Designing a minibinder against a bacterial flavin reductase-like protein

The surface that the binder covered on its target, a bacterial flavin reductase-like domain-containing protein, consisted of strands and neighbouring loops, with hydrophobic side chains interspersed among small polar residues and arginines. All structures and binding changes described here were predicted by computation, not measured.

Target sequence: MCSFPTGVTVITSLDAAGRPCGMTCTSMTSVTLRPPTLLVCLRVGSATLEAVRSRGAFAVNLLHHRARRTAELFSSPVADRFERVLWKRSGTGLPWLTEDAFALADCRVAEDREMGDHAMVLGHVQQVTRAVDTPLLYGLRRFSTWDPAGHDPAHAARQAEENR

Starting binder, 93 residues: GLSEKETQDLKKKAALLIYAIRIKGSYKFEFNGKTYDFSPEEALKFLQEAKKALLKELREEYDPNSEEYQALKLIMTSGYDQAIAYLKQKIAQ

This is the structural model for those sequences.
């Protein structure tokens, strides 16, 4: 089976306790521009679908082709996957994989329909963001002033522990 | 040119075709009670036409110099570009 060079996404939301949830989705496609509407398919029984249904919102993180490890991470049963990536809350408060995603769409759920072992979820796009290139991380920080809340103390603490 | 109805139908069919290709490994889908069964070459031509229609609509609705346009262009064409690349590779074999 031939793998696509791009187009892998991670769908993210927050559970009832406000904790980040996400899973790899390879089925994202666009439906219409009035309003801008995206379709994703999520496995029934996944924590991510439960969070999406509960929150009524999700974000589509379009991954760089270099983000293969992150795509694999979010498709596996690895615990604490959000401790293994850089992320912050988007403009609508949803998890944004800031290092791995080249674009983000914040969506509100418009329709949700079960199709066997997957749910087809339609989302109306509320906000879109294109990633700022940060290959030296701090070298060209044109938009750093809009990212002061990007540091998450829990995330930073877990990163420090992983580096021990 | 295509009417607005025809353009929306074209984009809906494209979404179903992309889903079929990516999830079912198939070029078959149903739309408005009719079954479509494309060859790889027909699917490629269809998606290229649908992408062109999508991009035309995007340029009409959004300022091409805006950050919103650039982000929407990436997001809304992503599934098209993936399927088109796959089909081109498939046909070349």
């Amino acid at each position: 089976m031939c793998s696509f060079p791009t187009g892998v996404t991670v769908i993210t939301s927050l559970d009832a306790a406000g904790r980040p949830c996400g899973m790899t989705c390879t089925s994202m496609t666009s439906v219409t521009l009035r309003p801008p509407t995206l379709l994703v398919c999520l496995r029934v029984g996944s924590a991510t679908l439960e969070a999406v249904r509960s929150r009524g919102a999700f974000a589509v993180n379009l991954l760089h082709h270099r983000a293969r490890r992150t795509a694999e991470l979010f498709s596996s049963p690895v615990a604490d996957r959000f401790e293994r990536v850089l992320w912050k809350r988007s403009g609508t408060g949803l998890p944004w994989l800031t290092e791995d995603a080249f674009a983000l769409a914040d969506c509100r759920v418009a329709e949700d329909r079960e199709m066997g072992d997957h749910a087809m979820v339609l989302g109306h796009v509320q906000q879109v963001t294109r990633a700022v290139d940060t290959p030296l991380l701090y070298g060209l920080r044109r938009f750093s002033t809009w990212d002061p809340a990007g540091h998450d103390p829990a995330h930073a603490a877990r990163q420090a522990e992983e580096n021990r | 040119g295509l009417s607005e109805k025809e353009t929306q139908d074209l984009k809906k069919k494209a979404a179903l075709l992309i889903y079929a290709i990516r999830i079912k490994g198939s070029y078959k889908f149903e739309f408005n009670g009719k079954t479509y069964d494309f060859s790889p070459e027909e699917a490629l031509k269809f998606l290229q036409e649908a992408k062109k229609a999508l991009l035309k609509e995007l340029r009409e609705e959004y300022d091409p110099n805006s950050e919103e346009y650039q982000a929407l262009k990436l997001i809304m064409t992503s599934g098209y570009d993936q399927a088109i690349a796959y089909l081109k590779q498939k046909i070349a074999q």

In the starting model, the binder's first helix lay against target Thr26, Ser27, Thr32 and Cys41. Its second helix met the target loop bearing Leu33 and Arg34, and its third covered strand residues including target Leu38, Ala103, Val128 and Arg130. Each new design was compared with the working design, the best one up to that point.

The A83L variant was predicted to bind about as tightly as the starting binder. Neither alanine nor leucine at this third-helix position made a lasting contact with the target, so the added hydrophobic bulk apparently had nothing to rest against. The mutation was dropped.

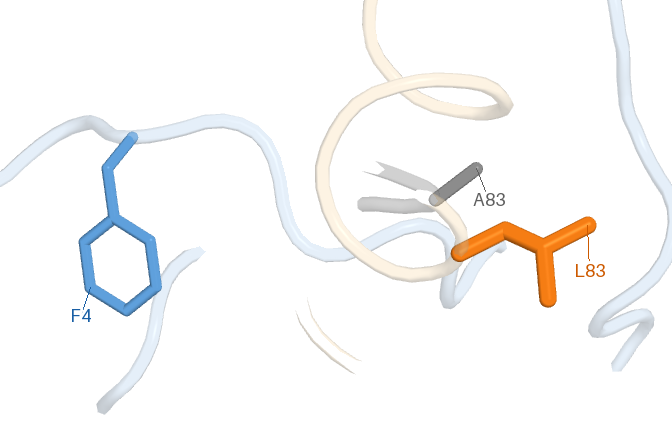
A83L and target Phe4, with the old side chain in gray, the new one in orange and the target residue in blue. These views use one predicted model apiece and draw its polar contacts as dashes; some don't hold up in repeat predictions, and the text doesn't count them.

With K11Y, the binder was predicted to bind far more readily. In the first helix, lysine had only brushed target Val31, Thr32 and Leu33, and tyrosine lay just as lightly against Ser30, Val31 and Thr32. A salt bridge appeared between binder Glu57 and target Arg34, but it had also appeared with A83L, so the contacts did not explain the gain. This became the working design.

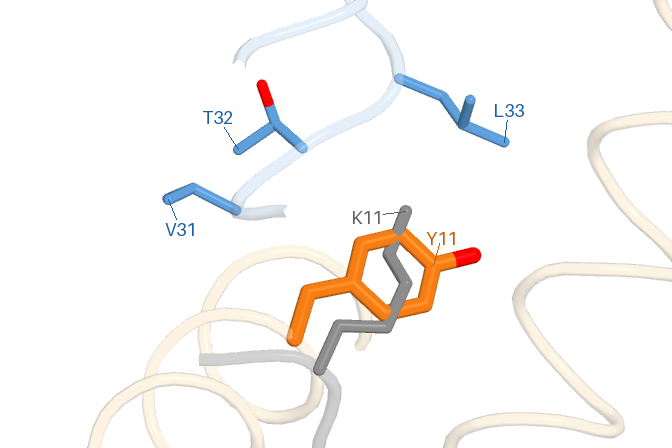
K11Y beside target Val31, Thr32 and Leu33.

The E68I variant was expected to bind about as tightly as the working design. Glutamate in the third helix had rested against target Val128, which isoleucine only grazed. Greater hydrophobicity brought no closer fit, and binder Glu68 stayed.

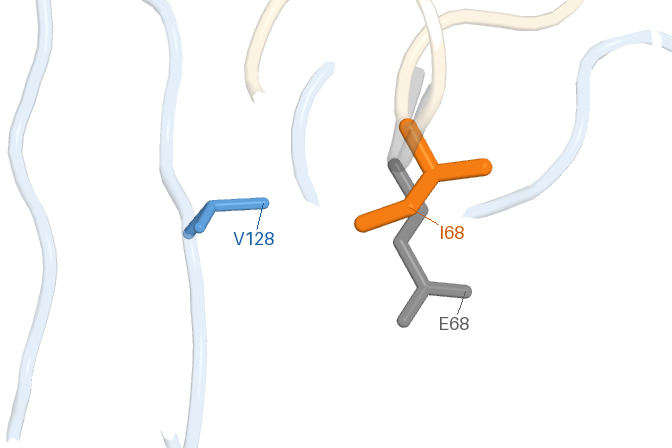
E68I beside target Val128.

When E4W and K12A were made together in the first helix, predicted affinity fell sharply. Tryptophan lay against target Arg34 but could not replace glutamate's salt bridge to it, while alanine gave up lysine's light contact with target Val31. The lost charge pair was a plausible cause, although neither mutation was tested alone. Both were discarded.

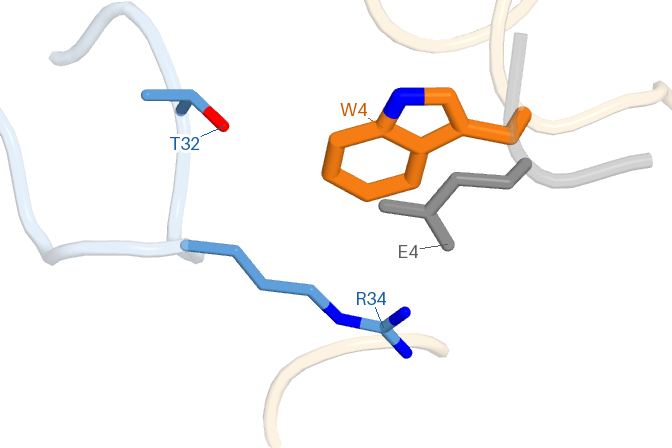
E4W beside target Thr32 and Arg34.

Y11L with L58V was predicted to weaken binding greatly. Binder Leu11 skimmed only target Val31, where tyrosine had also reached Ser30 and Thr32. In the second helix, binder Val58 kept leucine's contact with target Leu33. Either smaller side chain might have fitted less well, and neither was kept.

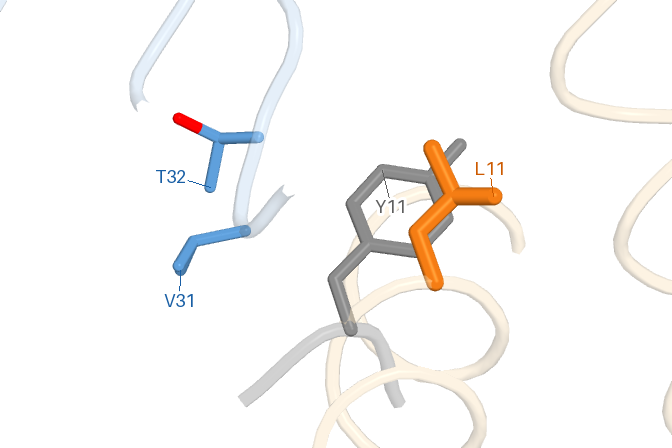
Y11L beside target Val31 and Thr32.

For S78E, predicted binding was steady. Serine in the third helix had made only glancing contact with target Gly7, Met28 and Leu62. Glutamate lay against Gly7 and Met28 and hydrogen-bonded to the Gly7 backbone. The cost of taking a charge out of water may have cancelled these gains, and the working design was unchanged.

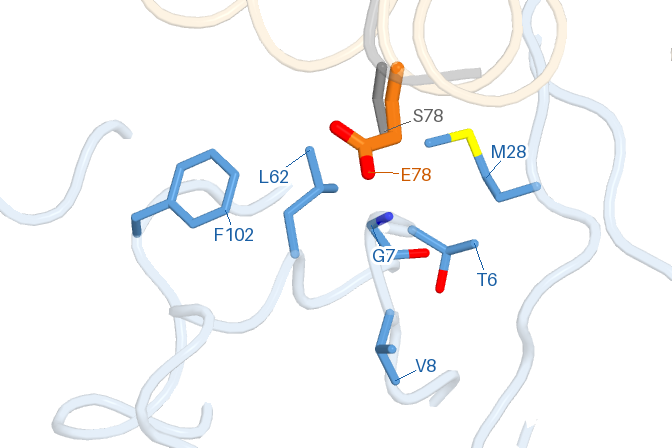
S78E among target Gly7, Met28, Leu62 and Phe102.

The Y11V variant was predicted to bind less tightly than the working design. Valine pressed on target Val31 but lost tyrosine's reach to Ser30 and Thr32, and binder Leu58 and Met76 came away from target Leu33. This suggested that the broad aromatic ring helped to seat the binder around that loop. Binder Tyr11 was retained.

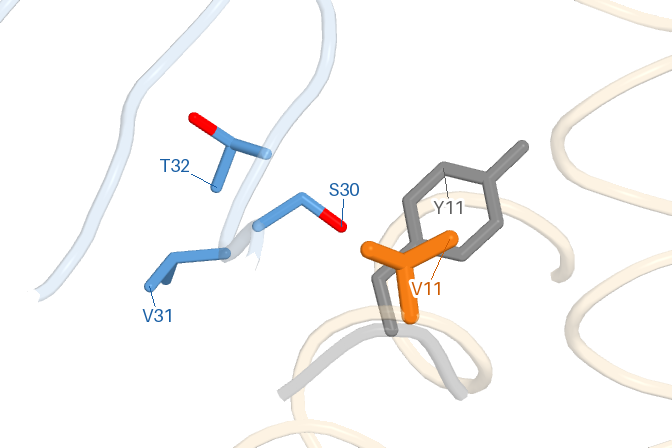
Y11V beside target Ser30, Val31 and Thr32.

Carrying L72V, the binder was predicted to bind far less readily. Leucine in the third helix had sat against target Val128, which the shorter valine scarcely reached. Binder Leu74, Ile75 and Met76 also lost contact with target Arg130, Val128 and Pro36, respectively. Removing one carbon seemed to loosen the packing along the helix, and the mutation was dropped.

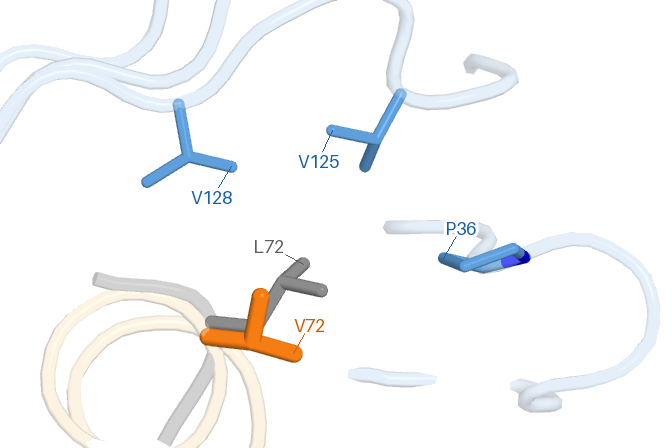
L72V near target Pro36, Val125 and Val128.

The M76W variant was expected to bind much more weakly. Methionine in the third helix had nestled among target Ser30, Leu33, Pro36 and Leu38, with a backbone hydrogen bond to Ser30. Tryptophan kept all of this, reached target Thr32, Thr37 and Val125, and hydrogen-bonded to the Thr32 backbone. The rigid ring may have crowded a site suited to a flexible chain, though the contacts alone did not explain the loss. Methionine stayed.

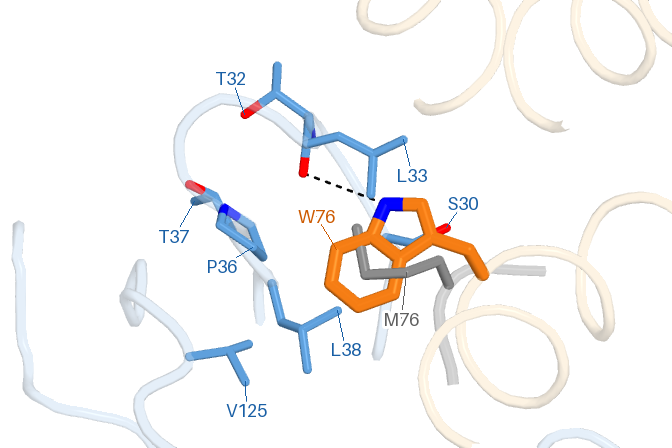
M76W among target Ser30, Thr32, Leu33, Pro36 and Leu38.

When the binder was modified through E57Y and S78N, its computed affinity fell steeply. Binder Tyr57 still touched target Leu33, but a hydrogen bond replaced the salt bridge to target Arg34. Binder Asn78 met target Met28 more closely than serine had and hydrogen-bonded to its backbone. Elsewhere, the first helix lost contacts with target Ser27 and Cys41. The two effects could not be separated, and the pair was discarded.

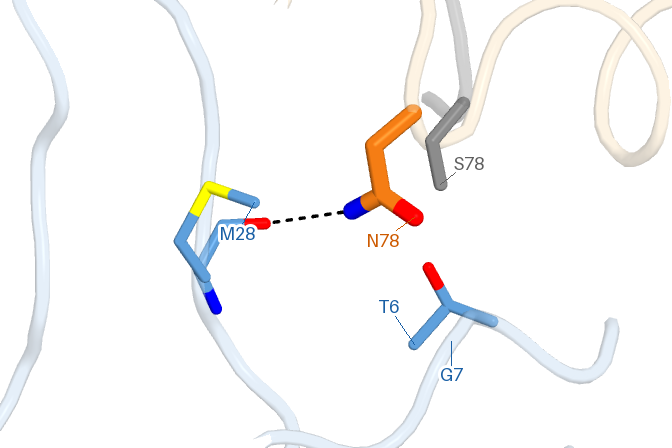
S78N near target Thr6, Gly7 and Met28, with the old binder laid onto the new pose.

Q82Y was predicted to leave binding essentially unchanged. This third-helix position traded glutamine's contact with target Thr6 for tyrosine's with target Pro5, apparently an even exchange along the same loop. It was not carried forward.

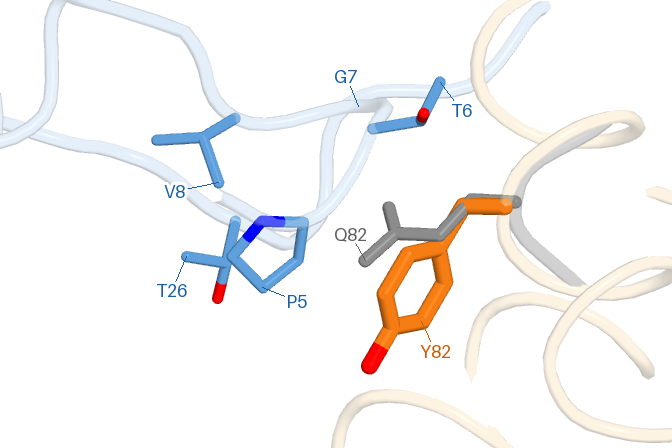
Q82Y near target Pro5, Thr6, Gly7 and Thr26.

For E57L, predicted binding was much lower. Leucine preserved the second helix's contact with target Leu33 but could not pair with Arg34, and binder Met76 lost touch with target Pro36. Together with the design containing E57Y, this pointed to the negative charge as the valuable feature of binder Glu57, which was kept.

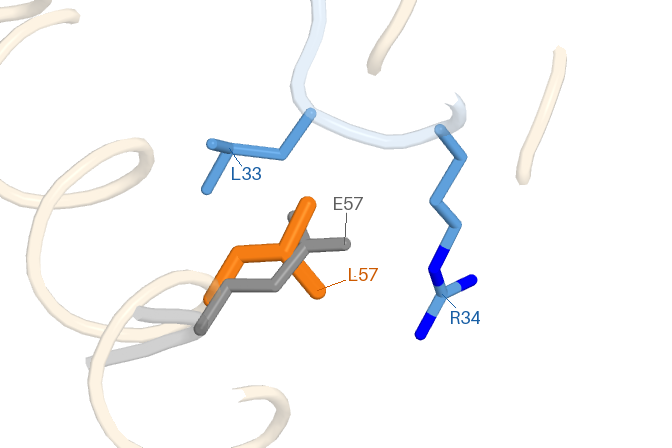
E57L beside target Leu33 and Arg34.

The R22E variant was predicted to bind about as tightly as the working design. Arginine in the first helix had hydrogen-bonded to the backbone of target Gly7, Thr26 and Met28, whereas glutamate kept only the contact with target Ser27. Since even charge reversal was tolerated, those bonds probably added little overall. The working design stayed as it was.

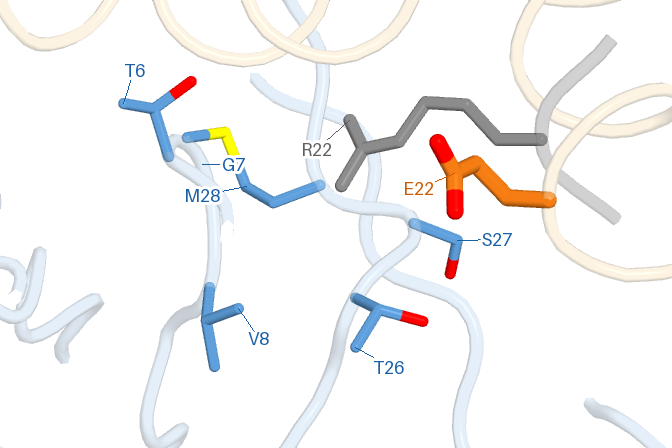
R22E near target Gly7, Thr26, Ser27 and Met28.

With S78A, the binder was predicted to bind more readily. Alanine settled against target Leu62, which serine had only brushed, and binder Tyr19 and Ile23 gained contacts with target Met120 and Cys41, respectively. A small nonpolar group probably suited the neighbouring leucine better than a hydroxyl or a charge did. S78A joined K11Y in the working design.

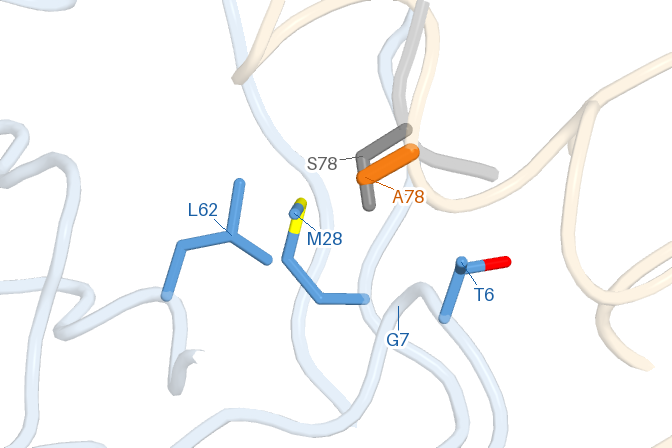
S78A among target Thr6, Gly7, Met28 and Leu62.

The R22Q variant was expected to bind about as tightly as this new working design. Glutamine stayed against target Ser27 but lost arginine's hydrogen bond to the target Thr26 backbone. As with R22E, the bond seemed dispensable, but the mutation offered no gain and was dropped.

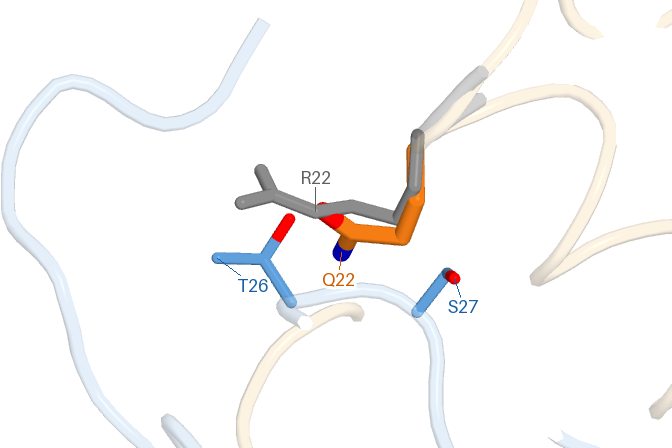
R22Q beside target Thr26 and Ser27.

When I23M and Q82S were introduced together, predicted affinity rose. In the first helix, methionine kept isoleucine's contacts with target Ser27 and Cys41 and extended to His118. Binder Ser82 hydrogen-bonded to the backbone of target Thr6, whereas glutamine had touched target Gly7 and bonded to the Thr26 backbone. Binder Ala15 also met target Val31. Either mutation could have supplied the gain, and both were kept.

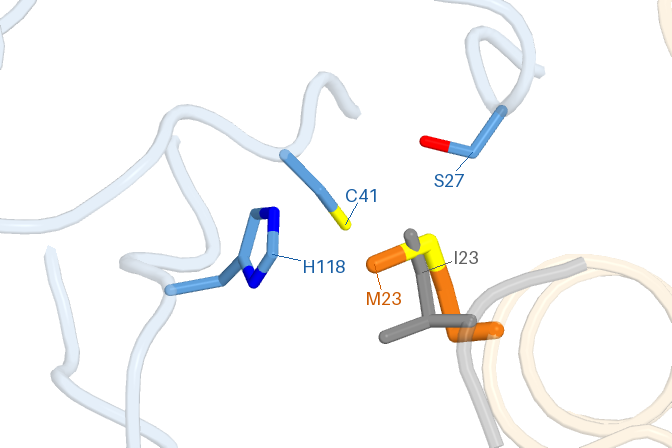
I23M beside target Ser27, Cys41 and His118.

The best design overall thus carried K11Y, I23M, S78A and Q82S. Its interface was modelled with confidence, and it was predicted to bind far better than the starting binder.

Final sequence: GLSEKETQDLYKKAALLIYAIRMKGSYKFEFNGKTYDFSPEEALKFLQEAKKALLKELREEYDPNSEEYQALKLIMTAGYDSAIAYLKQKIAQ

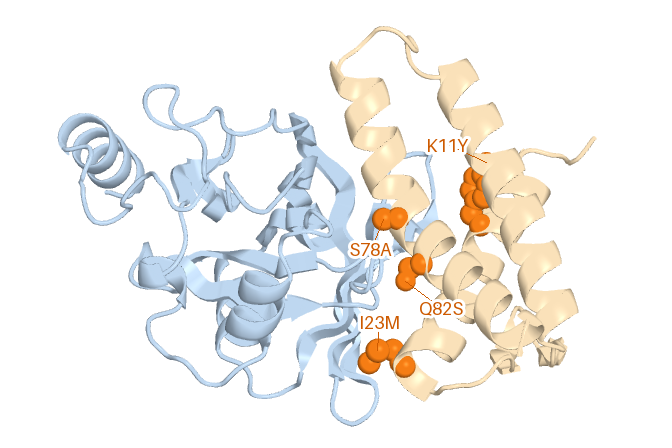
The final complex, with the target in pale blue, the binder in pale orange and the side chains changed from the start as orange spheres.

Against this target, the predictions favored a binder with a closely fitted hydrophobic third helix. Binder Leu72 reached target Val128, flexible Met76 lay beside target Leu33 and Pro36, and small Ala78 met target Leu62. Binder Leu74 and Ile75 also covered the strands, although they were never varied. Around the target's Val31 to Arg34 stretch, the predictions favored aromatic Tyr11 and acidic Glu57 on the binder, and less certainly Glu4. Binder Met23 and Ser82 were favored as a pair, while positions 22, 68 and 83 tolerated the replacements tried.

The changes to avoid, by the same predictions, were shortening binder Leu72, putting tryptophan in place of Met76, replacing Tyr11 with a smaller aliphatic residue, and removing the acidic partners of target Arg34. Side-chain size and charge appeared to be better guides to predicted binding than added contacts alone.